The target is a YCII-related domain-containing protein from Nitrososphaerota.

Target sequence: MPEYLVLSILVVDREKSAPYREAHLAYLTQLKKEGRLQMAGRFSDGTGGMYILTVNSLEEAEQMAKNDPYHANHLRRFTITGWERRL

Starting antibody Fv, with heavy and light chains each numbered sequentially: VH: QVQLPESGPRLVKPSETLSLTCSVSGESKFKSFDEWTWIRQHPGKGLEWIGNILQKKNANYSPSLKTRLTISIDTSKNQFYLRLNSATAADTAVYYCARESSIYSRNGIVDYRLDVWGQGTTVTVSS VL: DIVMTQSPLSLPVTPGEPASISCRSSQSVSFAPNINEVDWYLQKPGQSPQLLIYLASNRLSGVPDRFSGSGSGTYFTLKISRVEAEDVGVYYCMQDLQLPITFGQGTKVEIK

The predicted pose of the binder on its target:
């Protein structure tokens, strides 16, 4: 099944994103329970994070990424890149 | 083709609510990841972003208008709406609706752009 | 808010000559390396705005190659290598890095 890397970069002061953190984590947890999320992490400098989706298409990956509370509320901006697991 | 006709009263009295509807028609329907946008242009002036809404009813508003502004969406009617309370003459403008949709690469998404605009509707606020 | 400042605001041109419009942002509009959140629009007389250039330098399909965009960080340029009569109108730069989305004041291009 295809995998897609979502790069997610903070575009507001961190204080403005803080109220959405719980909803964001709940969303990713739900995706993981559904088998759609392989891994997720944040950058150590606090500028953002990334996660890897396992979904059937780029359109499905886009839908999942847009539904992230951070992205839906324009606290982070994202890109999506299809990639092939090697290890 | 995708069309975004704006509709609503063209004359609004001061202190009343300015209300507009954008109807989405054509081959492109509401998608969960498109964002629907209101932009206005005052007479002889430039473009001003008013706000947007995502299909799941997340709305974002221009700070200068947000105390008076509501944007809403009805996906069953393929419409989204603008309400601007307490209208003044300064709200006289051409109002556009627009779609923000994805820029695709061969293997991903690199950004979004305002790719489709309505024809615009002029709203005059005067007594 | 990120302020976008265009120069010049009025640009009379002779057909066949080049034109250049600059746009400066009050802070960086770079999202990631080589990704600059600046778009350029043309509003022809009596029409809605239409997208010409996205992400600072990419022409939308169907836009003539006489249009080119460049820049990074806080300074961006739109160039028309040879202006044609159909190119008249008001040109806007726009940033979409942060909400609110903001536009430059516009540059009116006219044939003199």
């Amino acid at each position: 099944m295809p995998e897609y890397l979502v790069l997610s970069i903070l575009v507001v002061d961190r204080e403005k994103s803080a109220p959405y953190r719980e909803a964001h984590l709940a969303y990713l947890t739900q995706l993981k329970k559904e088998g759609r999320l392989q891994m997720a992490g944040r950058f150590s400098d606090g500028t953002g994070g990334m996660y890897i989706l396992t979904v059937n298409s780029l359109e499905e990956a886009e839908q999942m990424a847009k539904n992230d509370p951070y992205h839906a509320n324009h606290l982070r901006r994202f890109t999506i890149t299809g990639w092939e697991r090697r290890l | 083709q995708v069309q975004l006709p704006e509709s609503g009263p063209r004359l609004v009295k001061p202190s009343e609510t300015l209300s507009l509807t954008c109807s989405v028609s054509g081959e492109s329907k509401f998608k969960s990841f498109d964002e629907w946008t209101w932009i206005r242009q005052h007479p002889g002036k430039g473009l001003e972003w008013i706000g947007n809404i995502l299909q799941k009813k997340n709305a974002n508003y221009s700070p200068s208008l947000k105390t008076r502004l509501t944007i809403s969406i009805d996906t069953s009617k393929n419409q989204f709406y603008l309400r601007l309370n307490s209208a003044t003459a300064a709200d006289t403008a051409v109002y556009y609706c627009a779609r923000e949709s994805s820029i695709y690469s061969r293997n991903g998404i690199v950004d979004y752009r305002l790719d489709v605009w309505g024809q615009g509707t002029t709203v005059t606020v005067s007594s | 808010d990120i302020v976008m400042t265009q120069s010049p605001l009025s640009l009379p041109v002779t057909p066949g000559e080049p034109a250049s419009i600059s746009c400066r942002s009050s802070q960086s509009v770079s999202f990631a390396p080589n990704i600059n959140e600046v778009d350029w629009y043309l509003q022809k007389p009596g029409q809605s705005p239409q997208l010409l250039i996205y992400l600072a330098s990419n022409r939308l399909s169907g836009v003539p190659d006489r249009f080119s965009g460049s820049g990074s960080g806080t300074y961006f340029t739109l160039k028309i290598s040879r202006v044609e009569a159909e190119d008249v109108g008001v040109y806007y730069c726009m940033q979409d890095l942060q909400l609110p989305i903001t536009f430059g004041q516009g540059t009116k291009v006219e044939i003199k």

All structures and binding outcomes described here are computed predictions, not measurements.

Round 1. Heavy Asn52, in CDR-H2, only grazes target His74. What happens on mutating Asn52 to Asp?

Prediction: Computed binding stays about the same. Asp grazes His74 just as Asn does, probably too lightly for its charge to matter, while heavy Asn58 gains contact with target Ala72. The starting design remains the parent sequence, the best so far and the base for the next mutation.

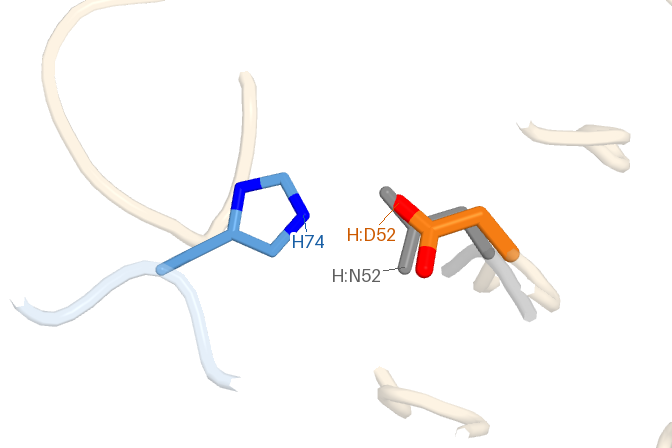
Heavy Asn52 to Asp near target His74, with the old side chain gray, the new one orange and target residues blue. In every panel, a dashed line is a polar contact in that particular model; the discussion ignores those that don't recur across predictions.

Round 2. In CDR-H3, heavy Ile109 lies against target Leu58, Glu62 and Ile80, and shares a backbone hydrogen bond with Ile80. How does Ile109 to Val fare?

Prediction: The variant is predicted to bind better and becomes the parent sequence. Val gives up Leu58 but keeps the other contacts, and heavy Asn58 meets target Ala72. The shorter, still β-branched side chain may let the loop settle more comfortably along the target strand.

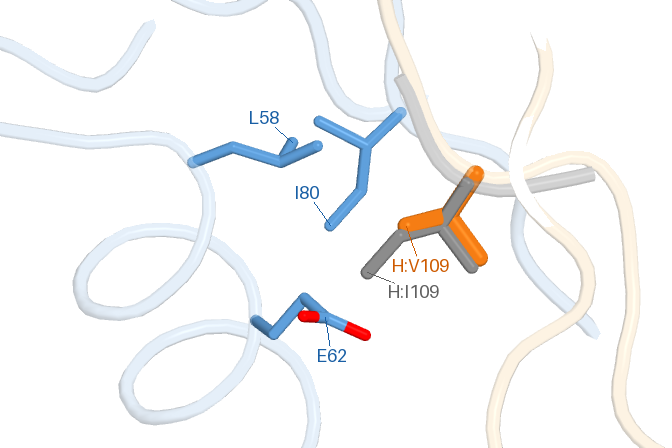
Heavy Ile109 to Val, with target Leu58, Glu62 and Ile80.

Round 3. Its neighbor, heavy Gly108, makes only faint contact with target Leu58, Ile80 and Thr81. What does Gly108 to Trp do?

Prediction: Computed binding drops sharply, so Gly stays. Trp makes no firmer contact, and packing is lost between heavy Glu35 and target His74, heavy Asn58 and target Ala72, and heavy Tyr112 and target Phe78. The bulky ring seems to disturb the interface without finding a pocket.

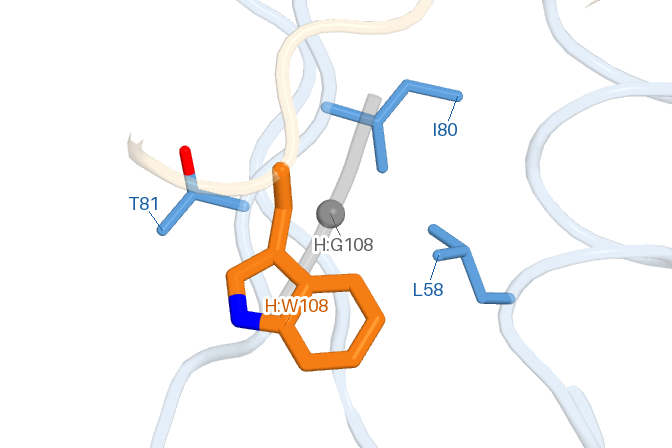
Heavy Gly108 to Trp, with target Leu58, Ile80 and Thr81.

Round 4. At the same lightly engaged position, what about heavy Gly108 to Arg?

Prediction: This is a large predicted loss and is dropped. Arg merely brushes the same target residues and Thr79. Heavy Leu54 leaves target Lys66, and heavy Asn60 loses its hydrogen bond to the backbone of target Ala72. The loop may depend on glycine's small size or backbone freedom.

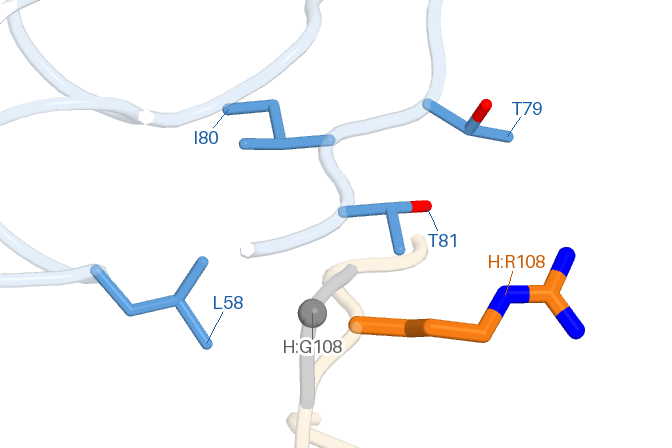
Heavy Gly108 to Arg, with target Leu58, Thr79, Ile80 and Thr81.

Round 5. Light Glu37, in CDR-L1, rests against target Arg77 and forms a salt bridge with it. What follows from Glu37 to Tyr?

Prediction: The mutation is predicted to weaken binding, and Glu is retained. Tyr still lies against Arg77, but a neutral ring apparently cannot make up for the lost charge pairing.

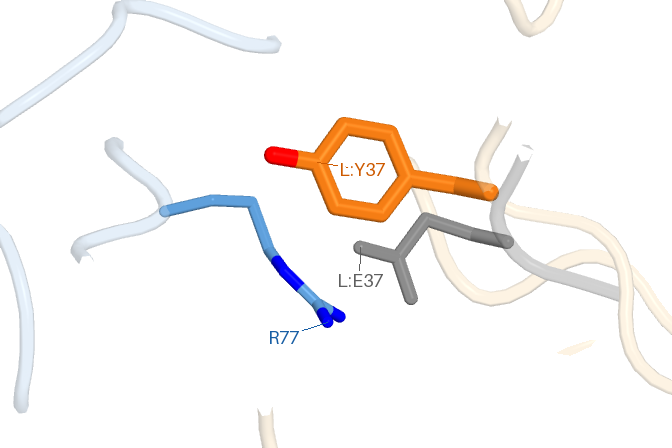
Light Glu37 to Tyr beside target Arg77.

Round 6. Light Ala32, also in CDR-L1, has no steady contact with the target. What is the effect of Ala32 to Leu?

Prediction: Computed binding goes up, and Leu joins the parent sequence. It reaches Leu7 and Ile9 on a target strand, probably extending the hydrophobic patch that neighboring light Phe31 already covers.

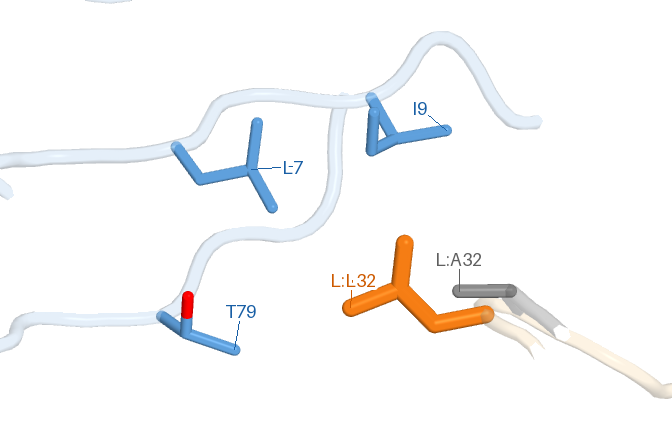
Light Ala32 to Leu, with target Leu7, Ile9 and Thr79.

Round 7. Heavy Gly108 still only skims target Leu58, Ile80 and Thr81. How does Gly108 to His compare?

Prediction: The His variant is predicted to bind worse and is set aside. It does pack against Thr81, but target Arg77 loses its salt bridge to light Asp96 and comes close to the like charge of heavy Arg113. Heavy Glu35's packing on target His74 and heavy Asn60's bond to target Ala72 also go. These costs likely outweigh the local gain.

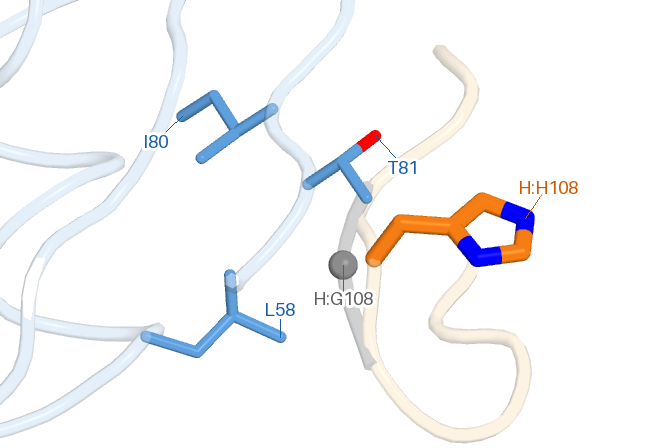
Heavy Gly108 to His, with target Leu58, Ile80 and Thr81.

Round 8. In CDR-L3, light Leu97 sits against target Val11. What happens with Leu97 to Ala?

Prediction: The mutation is predicted to destabilize the complex greatly, so Leu stays. Ala hardly reaches Val11, and heavy Phe33 loses contact with target Gln63. Leucine's nonpolar reach appears important for holding this target loop.

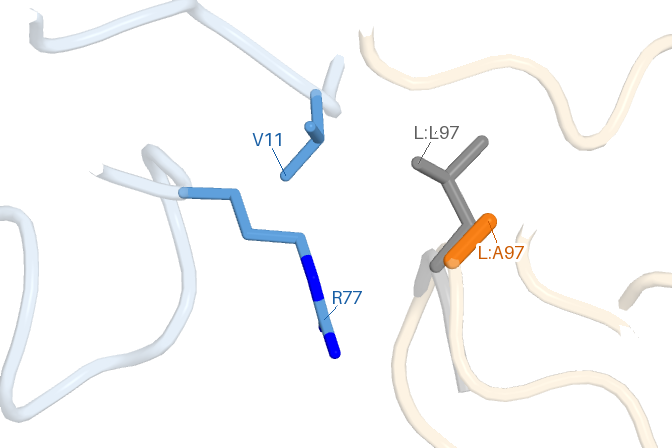
Light Leu97 to Ala, with target Val11 and Arg77.

Round 9. Back at heavy Gly108, with its slight contact to target Leu58, Ile80 and Thr81, what does Gly108 to Gln bring?

Prediction: Computed binding goes down, and Gly is kept. The loss comes even though Gln settles against Thr81 and heavy Tyr112 gains a hydrogen bond to target Glu62, so the contacts do not explain it. A loop shape that favors glycine would fit the results for Trp, Arg, His and Gln alike.

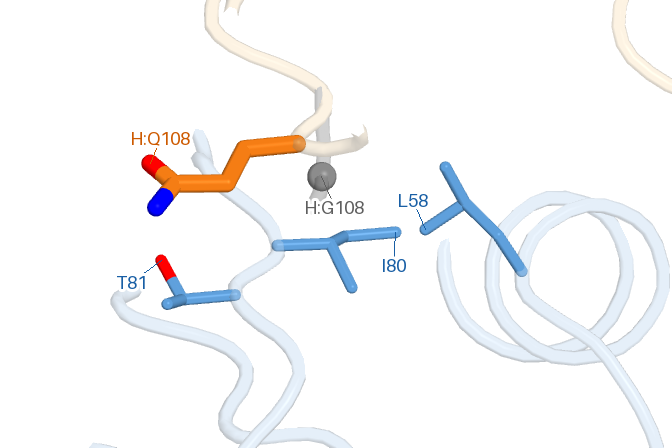
Heavy Gly108 to Gln, with target Leu58, Ile80 and Thr81.

Round 10. Heavy Tyr104, in CDR-H3, leans on Leu58 and Glu62 of a target helix and hydrogen bonds to Glu62. What comes of Tyr104 to Trp?

Prediction: A predicted loss leaves Tyr in place. Trp touches the same residues but lacks the hydrogen bond. Heavy Tyr112 bonds to Glu62 instead and heavy Glu35 packs against target Lys66, but these apparently do not replace the Tyr104 hydroxyl.

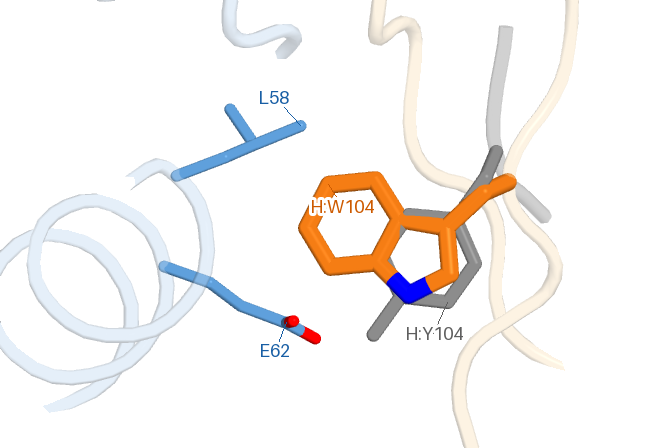
Heavy Tyr104 to Trp, with target Leu58 and Glu62.

Round 11. Heavy Phe33, in CDR-H1, spreads across target Glu59, Glu62, Gln63 and Lys66. How does Phe33 to Asp affect binding?

Prediction: The variant is predicted to bind far worse and is discarded. Asp still contacts Gln63 and Lys66 but puts a negative charge near Glu62. Despite some new packing elsewhere, heavy Ser32 comes away from Gln63 and heavy Asn107 loses its hydrogen bonding to target Gly82. Charge repulsion and the missing ring probably both contribute.

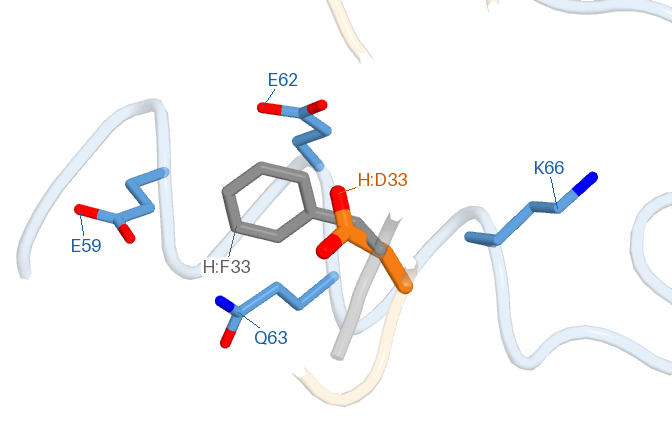
Heavy Phe33 to Asp, with target Glu59, Glu62, Gln63 and Lys66.

Round 12. Light Leu32 now covers target Leu7 and Ile9. What does Leu32 to Phe do?

Prediction: Phe is predicted to weaken binding, so Leu remains. The ring contacts the same residues, while heavy Phe33 slips off target Gln63. With both Ala and Phe behind Leu, this patch seems to prefer a medium-sized aliphatic side chain.

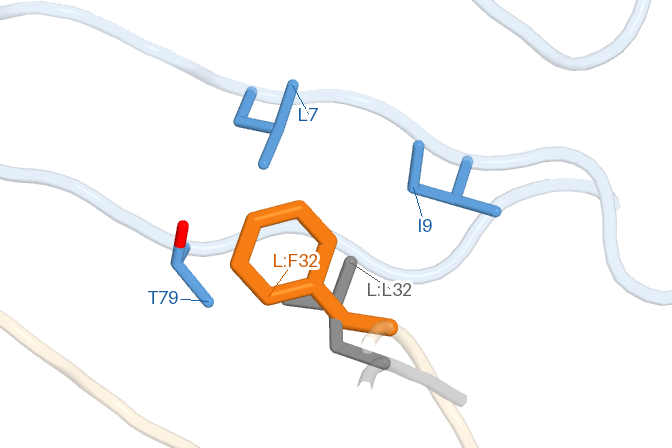
Light Leu32 to Phe, with target Leu7, Ile9 and Thr79.

Round 13. Heavy Lys57, in CDR-H2, makes no lasting contact with the target. What about Lys57 to Gly?

Prediction: Computed binding is essentially unchanged, and the parent sequence stands. Gly makes no steady contact either, and heavy Leu54 loses touch with target Lys66. The side chain at heavy position 57 likely contributes little.

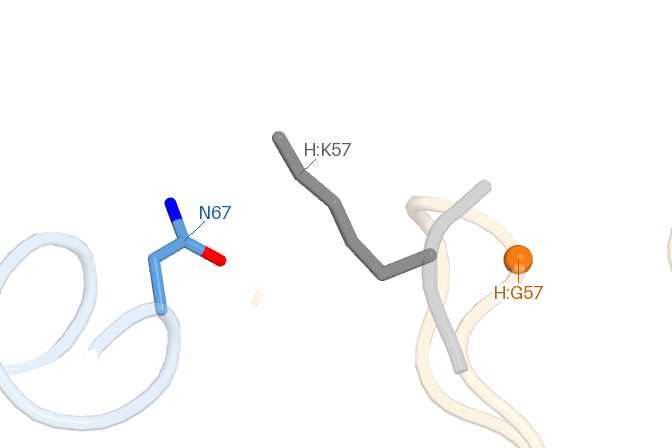
Heavy Lys57 to Gly, with target Asn67.

Round 14. Light Leu97 provides a nonpolar contact with target Val11. What is the result of Leu97 to Asp?

Prediction: Computed binding falls steeply, and the mutation is dropped. Asp only brushes target Val11 and Arg77. Light Gln98 moves against Val11, but heavy Phe33 and Glu35 lose their packing on target Gln63 and His74, respectively. As with Ala, the likely cause is the loss of leucine's hydrophobic contact.

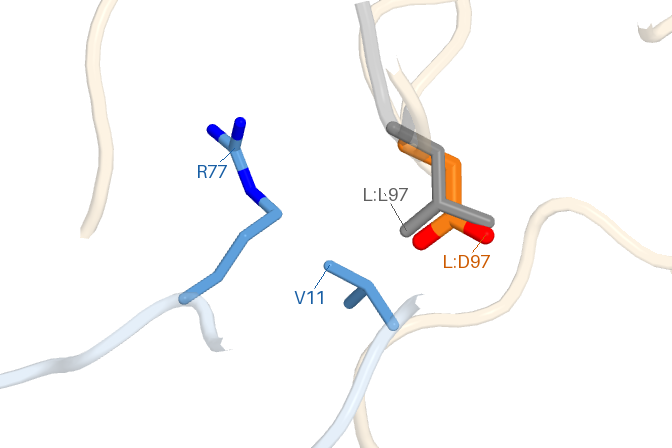
Light Leu97 to Asp, with target Val11 and Arg77.

Round 15. In the current parent sequence, heavy Tyr112 of CDR-H3 rests on target Lys66. How does Tyr112 to Phe fare?

Prediction: The mutation is predicted to stabilize the complex and is carried forward. Phe contacts target Phe78 as well as Lys66, and its backbone hydrogen bonds to target Arg77. Without the hydroxyl, the ring may seat more snugly.

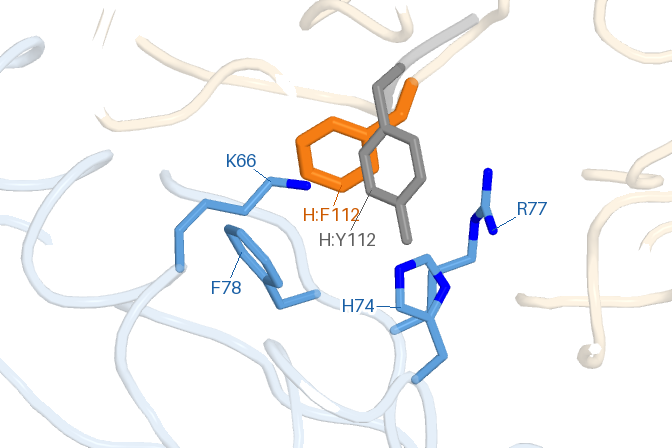
Heavy Tyr112 to Phe, with target Lys66, His74, Arg77 and Phe78.

Round 16. Heavy Glu35, in CDR-H1, forms a salt bridge with target Lys66 and both touches and hydrogen bonds to target His74. What follows from Glu35 to Asp?

Prediction: The predicted loss is large, so Glu stays. Asp keeps the salt bridge but loses His74. Heavy Phe112 also loses its bond to target Arg77, though heavy Leu54 gains contact with target Ala72. One methylene shorter, Asp probably cannot reach Lys66 and His74 at once.

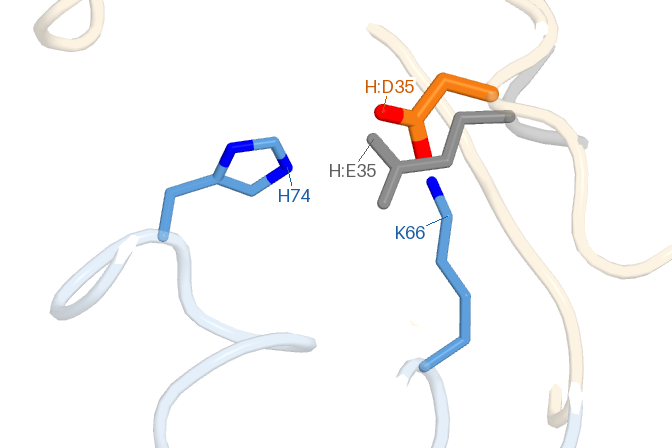
Heavy Glu35 to Asp, with target Lys66 and His74.

Round 17. Heavy Phe112 lies against target Lys66 and Phe78, with its backbone bonded to target Arg77. What does Phe112 to Ala do?

Prediction: The Ala variant is predicted to bind worse and is not kept. Only a faint contact with Arg77 remains at this position, while heavy Leu54 picks up target Ala72. The ring likely both fills space and positions the backbone for its hydrogen bond.

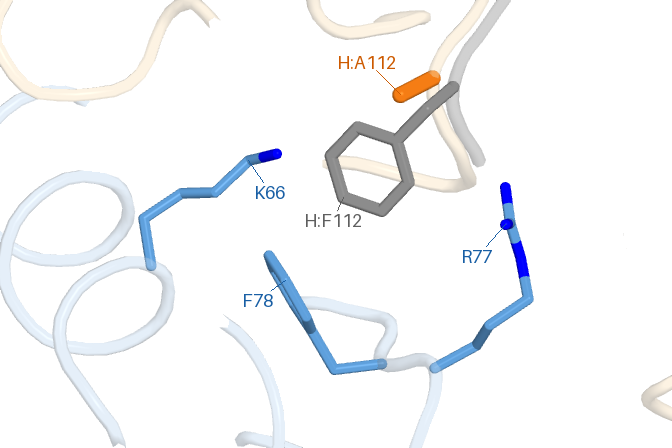
Heavy Phe112 to Ala, with target Lys66, Arg77 and Phe78.

Round 18. Starting from the same contacts with target Lys66, Arg77 and Phe78, what about heavy Phe112 to Val?

Prediction: Val is predicted to weaken binding severely, and Phe stays. Val scarcely reaches Lys66 and Arg77, and the loop's contacts shift: heavy Asn107 lets go of target Gly82, while heavy Gly108 bonds to the backbone of target Ile80 and heavy Val109 meets target Thr79. Since the smaller Ala costs less, valine's β-branching may distort the loop on top of the lost ring contacts.

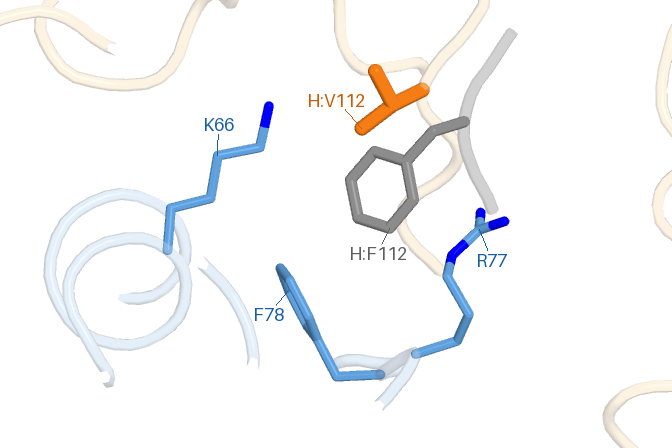
Heavy Phe112 to Val, with target Lys66, Arg77 and Phe78.

The best design combines heavy Ile109 to Val, light Ala32 to Leu and heavy Tyr112 to Phe. It is predicted to bind far better than the starting antibody, and its interface is modelled with confidence.

Final sequence: VH: QVQLPESGPRLVKPSETLSLTCSVSGESKFKSFDEWTWIRQHPGKGLEWIGNILQKKNANYSPSLKTRLTISIDTSKNQFYLRLNSATAADTAVYYCARESSIYSRNGVVDFRLDVWGQGTTVTVSS VL: DIVMTQSPLSLPVTPGEPASISCRSSQSVSFLPNINEVDWYLQKPGQSPQLLIYLASNRLSGVPDRFSGSGSGTYFTLKISRVEAEDVGVYYCMQDLQLPITFGQGTKVEIK

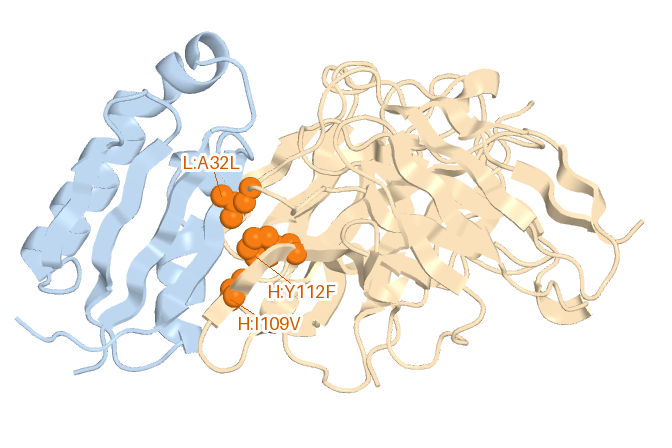
The final complex, with the target pale blue, the binder pale orange and side chains that differ from the start as orange spheres.

Against this target, the predictions favor aromatic rings along the helix that runs from Leu58 to Asn67: Phe at heavy 33, Tyr at heavy 104 with its hydrogen bond to target Glu62, and Phe at heavy 112 against target Lys66 and Phe78. They also favor a CDR-H3 backbone that pairs with target Ile80 and Gly82 through heavy Val109 and Asn107, with Gly108 between them. On the nonpolar surface of target Leu7, Ile9 and Val11, Leu does best of the residues tried at light 32 and 97.

The favored charge pattern surrounds target Arg77 with light Glu37, light Asp96 and heavy Asp111, and uses the full length of heavy Glu35 to link target Lys66 and His74. The predictions argue against shortening heavy Glu35, giving up the light Glu37 salt bridge, putting an acid at heavy 33, enlarging the rings or side chains at heavy 104, heavy 108 or light 32, and stripping hydrophobic bulk from light 97 or heavy 112.